The target is Excinuclease ABC subunit C, from Bacteria candidate phyla.

Target sequence: MYHVYLLRSIKHPRMTYVGFTTKDVRNRMDEHNLGLTKTTAPHIPWAIETVITFNDILKAKTFERYLKSGSGYSFAKRHFWSCET

Starting nanobody, numbered sequentially along the chain: QVQLVESGGGLVQPGGSLRLSCAASGSSSRISIMGWYRQAPGKQRELVAHIKRYGGPNYADSVKGRFTISRDNAKNTVYLQMNSLKPEDTAVYYCNEERYSISSSGRNVSRISDSWGQGTQVTVSS

Predicted structure:
């Protein structure tokens, strides 16, 4: 199974992260929250916002790439991210 | 209840060095951020540096390249090596630890403690 996961920083609610993993998403999030990943370490702790699981690796990676694009960001803001104001 | 005990402060000449230590008592959390803050007379408390249980440190711009934070997870202790000290580094230095818990789903993360030491004086005087 292939997971695209969305994290939000608890201390910095405007900071979000889109990631991909073939591992258990909870274990991957725990790695982020231990400070082991350079890009996410400054804003720990993170909470899971959304997980999308795919049977097809190409579909998962394509979706991750889409969410990191401008149009994908707008889509995710509308459908996945909670309001934080 | 978590207790933080600071040590290593004192009086030093400009250009000198000091090493602060802070030991935390009690059970440790997997998600723990320890750091140092300082407060000069008449000023607000400001971040100096913090460090995660695993991974890299973060520093205030005013101390980058001069101060080094490190952590001994087995002793639940954080250290601040302060080199090239300046009179403007004069302050009371406070140790802080924040601990977090995460629900089994990973969707709920809460701060379970926010602990502060009593402070240690650092004075840099010519």
């Amino acid at each position: 199974m292939y997971h695209v996961y969305l994290l939000r920083s608890i201390k910095h609610p405007r900071m979000t992260y889109v990631g991909f993993t073939t591992k258990d998403v909870r274990n991957r999030m725990d790695e982020h929250n231990l400070g082991l990943t350079k890009t996410t370490a400054p804003h720990i702790p993170w909470a899971i916002e959304t997980v999308i699981t795919f049977n097809d690796i190409l579909k998962a990676k394509t979706f991750e790439r889409y969410l990191k694009s401008g149009s994908g960001y707008s889509f995710a803001k509308r459908h996945f991210w909670s309001c934080e104001t | 209840q978590v207790q933080l005990v600071e040590s290593g402060g004192g009086l030093v000449q400009p250009g000198g060095s000091l090493r602060l230590s802070c030991a935390a008592s009690g059970s440790s959390s997997r998600i723990s951020i320890m750091g140092w803050y300082r407060q000069a007379p008449g000023k607000q408390r400001e971040l100096v540096a913090h460090i995660k249980r695993y991974g890299g440190p973060n520093y205030a711009d005013s101390v980058k390249g001069r101060f080094t934070i490190s952590r001994d997870n087995a002793k639940n202790t954080v250290y601040l090596q302060m080199n090239s000290l300046k009179p403007e580094d004069t302050a009371v230095y406070y140790c802080n630890e924040e601990r977090y818990s995460i629900s089994s789903s990973g969707r709920n993360v809460s701060r379970i403690s926010d602990s502060w030491g009593q402070g240690t004086q650092v004075t840099v005087s010519s």

All structures and binding effects described here are computed by a model rather than measured.

## Round 1: Position 100

Problem: The binder's Tyr100, in CDR3, rests against the target's Lys11 and Pro45. What does Tyr100 to Met do?

Solution: Computed binding goes down, so the starting design remains the parent sequence, the best so far and the basis for the next round. The variant has no reliable pose, but a flexible chain may cover proline less well than a flat ring.

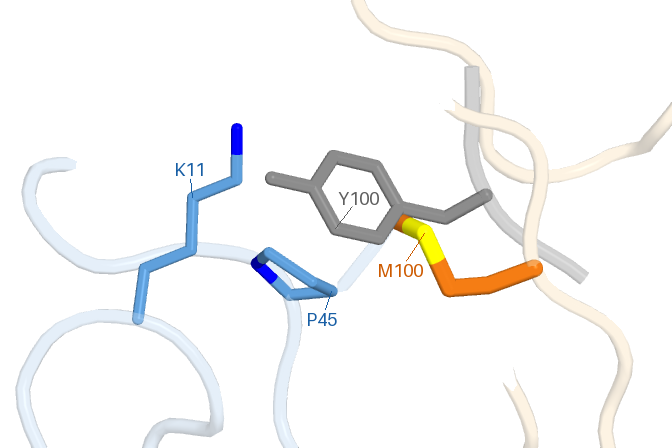
Tyr100 to Met beside Lys11 and Pro45, with the old side chain gray, the new one orange and target residues blue. Each close-up shows one of several predicted models, with close polar atoms joined by dashes; a bond that most other predictions lack is treated as absent in the text.

## Round 2: Position 100

Problem: What if Tyr100 to Arg replaces the same binder ring, next to the target's Lys11 and Pro45?

Solution: The predicted effect is negative, and tyrosine stays. Arginine's placement is uncertain, though it gives up the ring and could bring a positive charge near Lys11.

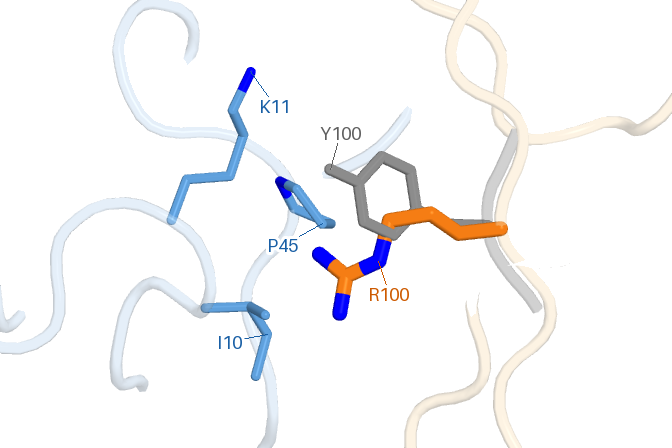
Tyr100 to Arg, overlaid on the parent pose, with target Ile10, Lys11 and Pro45.

## Round 3: Position 105

Problem: The binder's Ser105, in CDR3, only grazes the target's Arg26 and Ile48. How does Ser105 to Thr fare?

Solution: It is expected to hurt and is dropped. No dependable pose emerges, and serine's faint contacts do not explain the result.

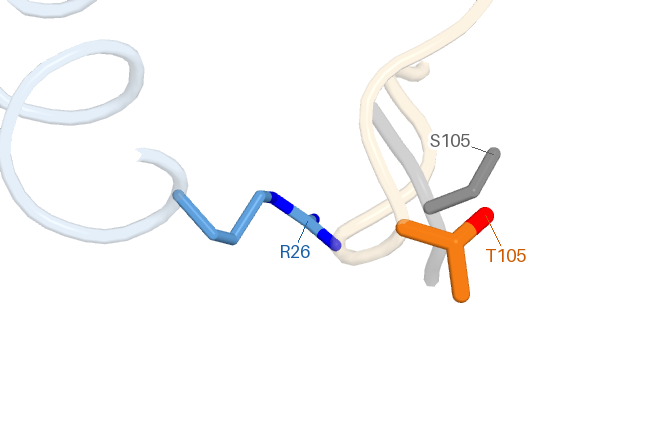
Ser105 to Thr, overlaid on the parent pose, with target Arg26.

## Round 4: Position 33

Problem: In the binder's CDR1, Ile33 leans on the target's Ile44. What follows from Ile33 to Val?

Solution: The mutation is predicted to destabilize the complex, so isoleucine remains. The new contacts are unclear, but valine is one carbon smaller and may reach Ile44 less well.

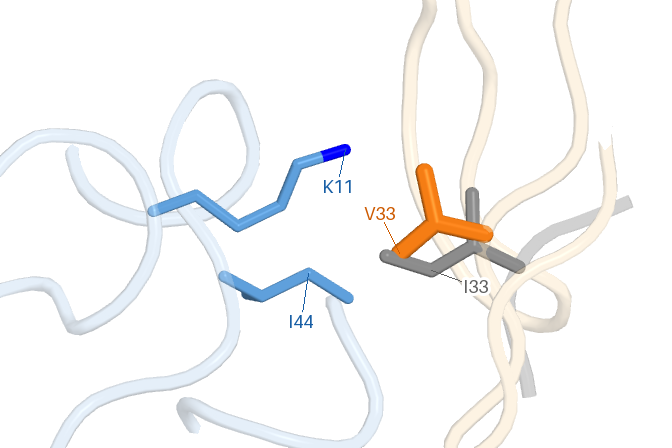
Ile33 to Val, with target Lys11 and Ile44.

## Round 5: Position 109

Problem: The binder's Val109, in CDR3, sits among the target's Ile10, Pro45 and Ala47. What is the effect of Val109 to Leu?

Solution: Computed binding falls, and valine is kept. The variant cannot be placed with confidence. Leucine is also hydrophobic, so its extra length or different branching is the likelier difficulty.

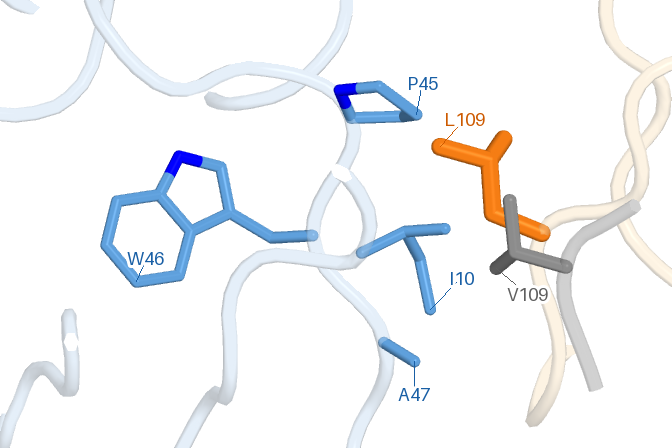
Val109 to Leu, overlaid on the parent pose, with target Ile10, Pro45 and Ala47.

## Round 6: Positions 30, 33 and 54

Problem: The binder's Arg30 (CDR1) brushes the target's Asp30 and Leu34, while its Ile33 meets target Ile44 and its Tyr54 (CDR2) meets target Leu34. What do Arg30 to Gly, Ile33 to Trp and Tyr54 to Phe do together?

Solution: Their predicted effect is negative, and none is retained. Tryptophan might crowd Ile44, but with an uncertain pose and simultaneous mutations, the cause stays open.

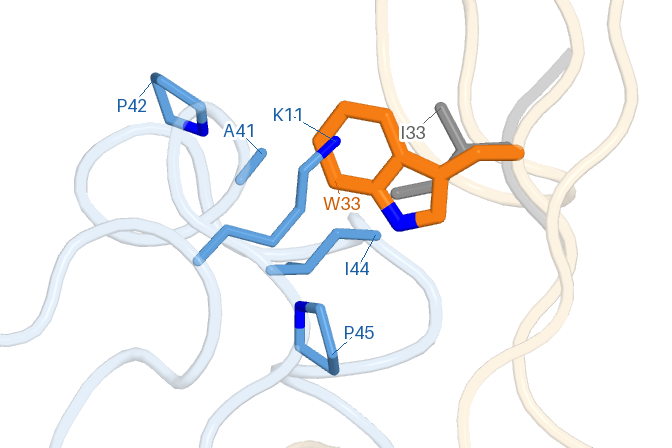
Ile33 to Trp, overlaid on the parent pose, with target Lys11, Ile44 and Pro45.

## Round 7: Positions 100, 104 and 106

Problem: In the binder's CDR3, Tyr100 contacts target Lys11 and Pro45, Ser104 has a backbone hydrogen bond to target Arg26, and Gly106 pairs backbones with target Ile48. What comes of Tyr100 to Leu, Ser104 to Gly and Gly106 to Asn?

Solution: The set is expected to hurt, leaving the parent sequence unchanged. Its geometry is unresolved. Losing the ring may contribute, as may relocating a glycine, which alters where a loop bends easily.

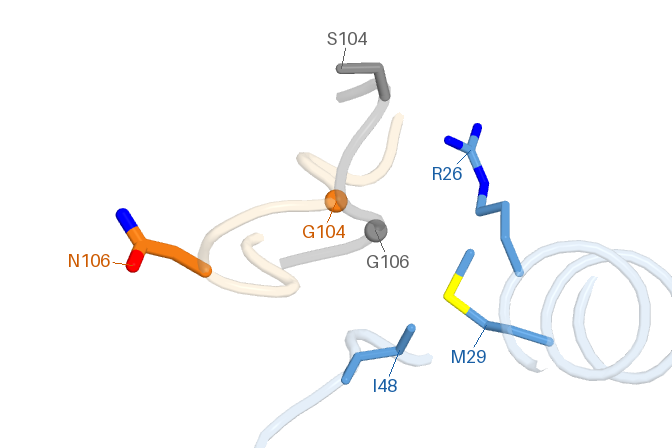
Gly106 to Asn and Ser104 to Gly, overlaid on the parent pose, with target Arg26, Met29 and Ile48.

## Round 8: Positions 31, 102 and 104

Problem: The binder's Ile31 (CDR1) touches target Asn33, its Ile102 (CDR3) lies against target Met29 and Asn33, and its Ser104 has the backbone bond to target Arg26. How do Ile31 to Leu, Ile102 to Glu and Ser104 to Arg fare?

Solution: Computed binding drops, and all are discarded. There is no trustworthy pose to inspect, but burying charged glutamate against Met29 is one possible cost.

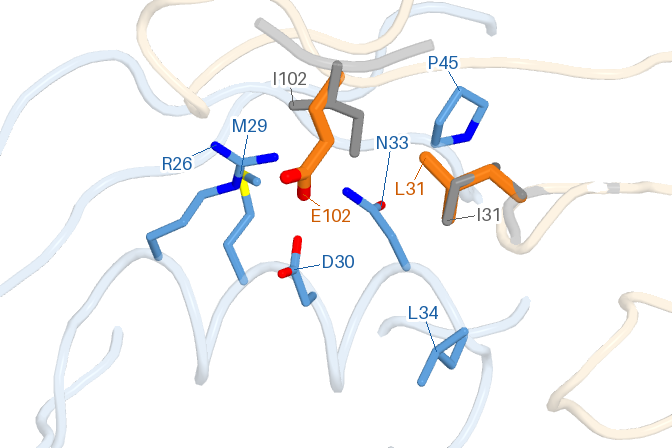
Ile102 to Glu and Ile31 to Leu, overlaid on the parent pose, with target Met29, Asp30 and Asn33.

## Round 9: Position 54

Problem: The binder's Tyr54 lies against Leu34, in a target helix. What does Tyr54 to Trp do?

Solution: It is predicted to destabilize the complex and is left behind. The model settles on no clear arrangement, though the larger double ring may fit poorly beside Leu34.

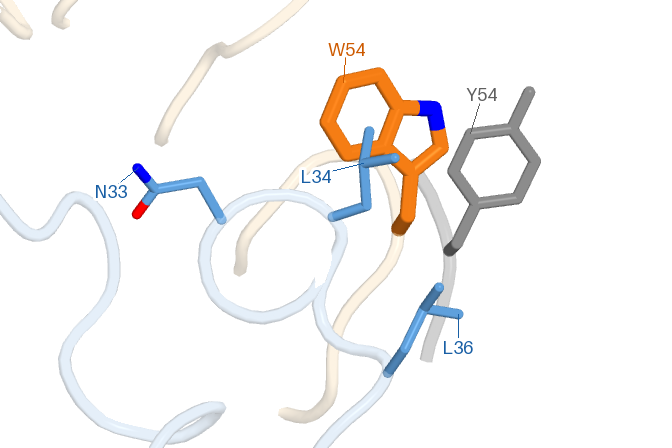
Tyr54 to Trp, with target Asn33, Leu34 and Leu36.

## Round 10: Positions 54, 55 and 109

Problem: The binder's Tyr54 contacts target Leu34, its neighbor Gly55 skims target Leu34 and Gly35, and its Val109 meets target Ile10, Pro45 and Ala47. What about Tyr54 to Trp, Gly55 to Leu and Val109 to Lys?

Solution: The predicted effect is negative, so the parent sequence stands. No firm pose is available. Tryptophan is already unfavorable alone, and lysine probably suits the nonpolar patch poorly.

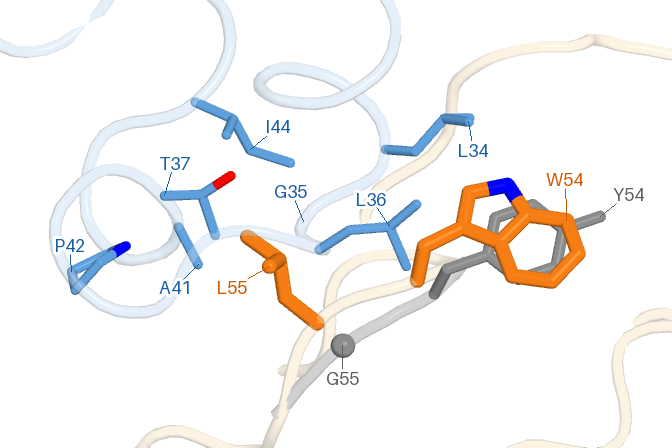
Tyr54 to Trp and Gly55 to Leu, overlaid on the parent pose, with target Leu34, Gly35 and Leu36.

## Round 11: Position 100

Problem: The binder's Tyr100 still lies along the target's Lys11 and Pro45. How does Tyr100 to Lys compare?

Solution: Computed binding goes down, and tyrosine is retained. Lysine's contacts are uncertain, but with methionine and arginine also unfavorable, the missing ring is a better shared explanation than charge.

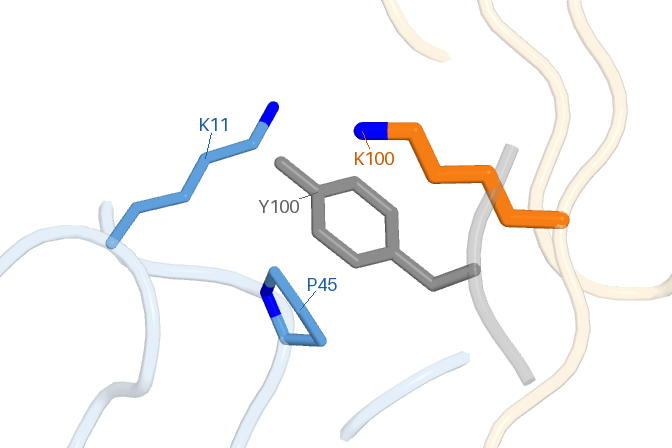
Tyr100 to Lys, with target Lys11 and Pro45.

## Round 12: Position 52

Problem: The binder's Lys52, in CDR2, touches the target's Ile44. What happens with Lys52 to Pro?

Solution: Computed binding goes up, and the mutation enters the parent sequence. Pro52 keeps the Ile44 contact and adds one with target Gly35. Its compact, uncharged ring probably suits these target loops and may also stiffen CDR2.

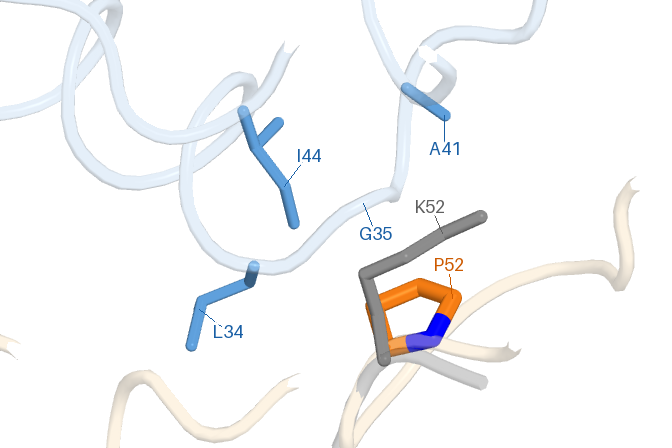
Lys52 to Pro, with target Leu34, Gly35 and Ile44.

## Round 13: Position 102

Problem: The binder's Ile102 rests on Met29 and Asn33 of the target helix. What does Ile102 to Leu change?

Solution: The swap is expected to hurt and is not adopted. Its pose is doubtful, but the two residues are isomers, which suggests that shape matters here beyond hydrophobicity.

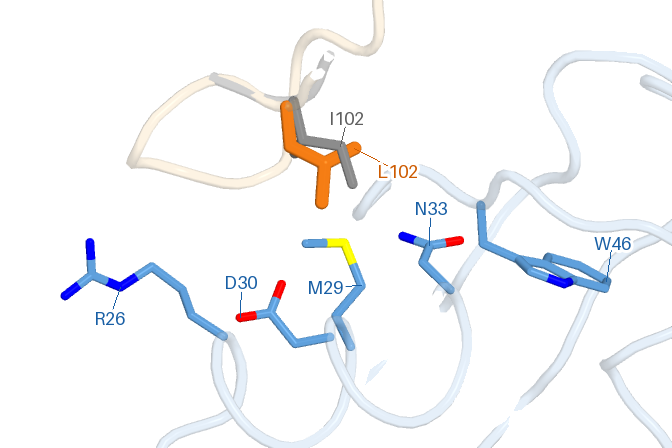
Ile102 to Leu, with target Met29, Asp30 and Asn33.

## Round 14: Positions 52, 54 and 98

Problem: The binder's Pro52 touches target Gly35 and Ile44, and its Tyr54 now adds a backbone hydrogen bond to its contact with target Leu34. Its Glu98 (CDR3) forms a salt bridge with target Lys11. What follows from Pro52 to Leu, Tyr54 to His and Glu98 to Asp?

Solution: Computed binding falls sharply, and the set is rejected. Without a credible pose, no single cause can be assigned. The favorable proline is gone, and the shorter aspartate may struggle to reach Lys11.

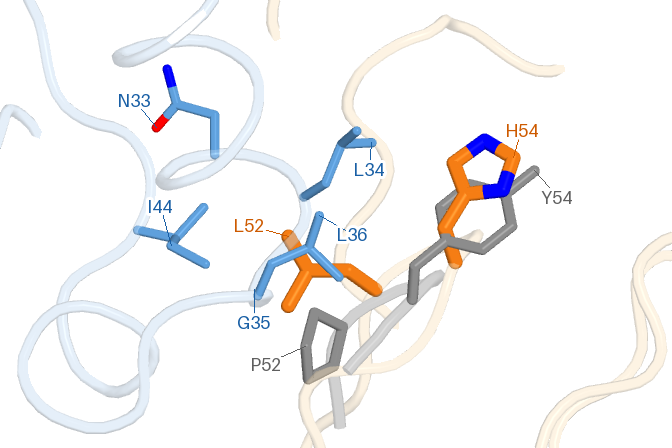
Pro52 to Leu and Tyr54 to His, with target Leu34, Gly35 and Ile44.

## Round 15: Positions 31, 58 and 109

Problem: The binder's Ile31 meets target Asn33, its Asn58 (CDR2) meets target Pro42, and its Val109 meets target Ile10, Pro45 and Ala47. What do Ile31 to Leu, Asn58 to Val and Val109 to Pro do?

Solution: Computed binding is about the same, and the parent sequence stays. The pose shifts, with Leu31 and Val58 keeping the old partners and Pro109 touching target Ile10 and Met29. Binder Ile33 gains target Lys11 and Pro45, and binder His50 gains Lys11. Meanwhile, binder Tyr100 loses Lys11, and binder Ile102 loses Met29 and Asn33. These gains and losses may cancel.

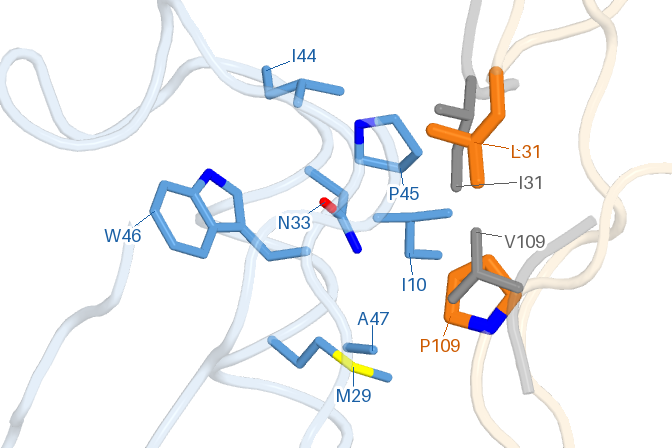
Val109 to Pro and Ile31 to Leu, with target Ile10, Met29, Asn33 and Pro45.

## Round 16: Position 33

Problem: The binder's Ile33 sits against the target's Ile44. How does Ile33 to Lys fare?

Solution: The predicted effect is negative, so isoleucine stays. Lysine cannot be positioned reliably. Taken with the valine result, this suggests a preference for a nonpolar side chain of isoleucine's size.

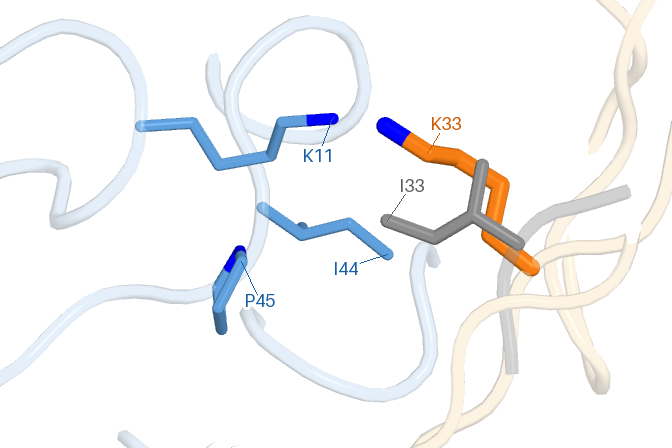
Ile33 to Lys, with target Lys11, Ile44 and Pro45.

## Round 17: Position 31

Problem: The binder's Ile31 contacts the target's Asn33. What does Ile31 to Leu do on its own?

Solution: It is predicted to stabilize the complex and joins Pro52 in the parent sequence. Leu31 now rests on target Pro45. Binder Pro52 gains a contact with target Leu34, binder Gly56 pairs backbones with that residue, and binder Tyr100 trades target Lys11 for Ile10. The binder's Tyr54 and Ile102 ease away from target Leu34 and Met29, respectively. The benefit may come from this wider adjustment as well as from leucine's nonpolar partner.

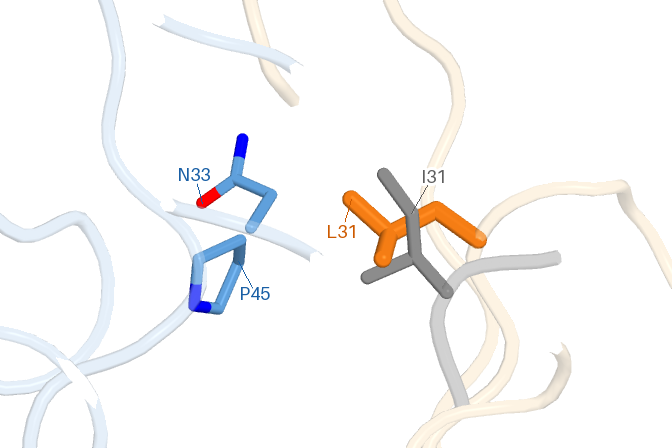
Ile31 to Leu, with target Asn33 and Pro45.

## Round 18: Positions 54, 100 and 107

Problem: The binder's Tyr54 now just brushes target Leu34, its Tyr100 contacts target Ile10 and Pro45, and its Arg107 (CDR3) lies along target Ile48. What comes of Tyr54 to Phe, Tyr100 to Leu and Arg107 to Glu?

Solution: The predicted effect is strongly negative, and nothing carries forward. The arrangement is uncertain. Losing the ring at 100 and reversing the charge at 107 are both plausible causes, but they cannot be separated.

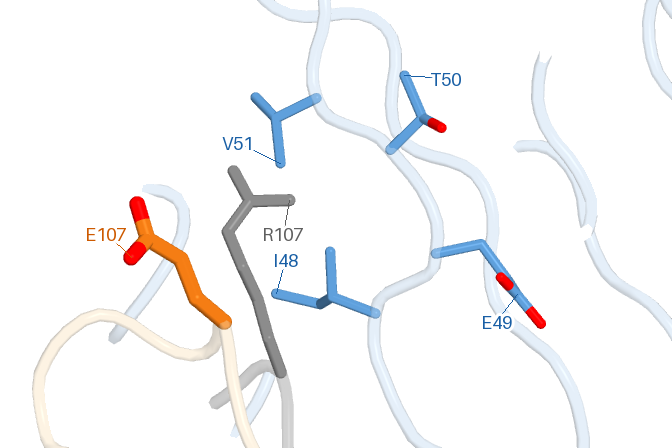
Arg107 to Glu, with target Ile48, Glu49, Thr50 and Val51.

## Round 19: Positions 31, 54 and 102

Problem: The binder's Leu31 touches target Pro45, its Tyr54 grazes target Leu34, and its Ile102 scarcely reaches target Arg26 and Met29. What happens with Leu31 to Ile, Tyr54 to Met and Ile102 to Tyr?

Solution: The combination is expected to help and becomes the parent sequence. Ile31 returns to target Asn33. Met54 nestles against target Leu34 and Leu36, pairing backbones with Leu34. Tyr102 lies on target Met29 and Asp30 and hydrogen-bonds to Asp30 and Asn33.

Elsewhere, binder Arg30 gains a salt bridge with Asp30 and a contact with Leu34, and binder Pro52 meets target Gly35. The binder loses the backbone bonds from Gly56 to target Leu34 and from Ser104 to target Arg26, along with Tyr100's contact with target Ile10. Flexible methionine plausibly suits the leucines, while tyrosine offers both a ring and a hydroxyl to a partly polar helix. No mutation can take the credit alone.

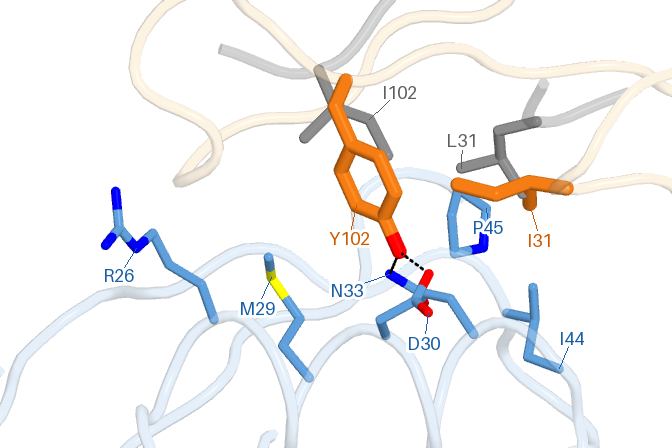
Ile102 to Tyr and Leu31 to Ile, with target Met29, Asp30, Asn33 and Pro45.

## What does this target want from a binder?

The best design overall is: QVQLVESGGGLVQPGGSLRLSCAASGSSSRISIMGWYRQAPGKQRELVAHIPRMGGPNYADSVKGRFTISRDNAKNTVYLQMNSLKPEDTAVYYCNEERYSYSSSGRNVSRISDSWGQGTQVTVSS

It differs from the start by Lys52 to Pro, Tyr54 to Met and Ile102 to Tyr. Its computed binding is far better, and its interface is predicted with moderate confidence.

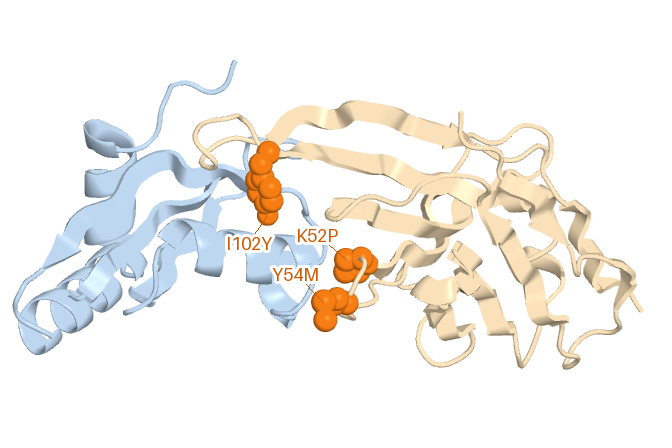
The whole final complex, with the target pale blue, the binder pale orange and side chains that differ from the start as orange spheres.

Along the target's helix and adjoining loop, from Met29 to Leu36, the predictions favor nonpolar contact combined with well-placed polar groups. On the binder, that means compact proline at 52 and, as a combination, flexible methionine at 54 and hydrogen-bonding tyrosine at 102, with Arg30 facing target Asp30. Binder position 31 takes isoleucine or leucine, depending on the accompanying mutations.

Around the target's Lys11, Ile44 and Pro45, the predictions favor keeping the binder's medium-sized Ile33, aromatic Tyr100 and small, nonpolar Val109. Binder Glu98 supplies a salt bridge to Lys11, and binder Arg107 pairs backbones with target Ile48, though neither is varied alone.

The predictions argue against nonaromatic replacements at binder position 100, valine or lysine at 33, tryptophan at 54, and even the conservative choices of threonine at 105 or leucine at 102 or 109. They favor side chains that match the local shape as well as the local chemistry.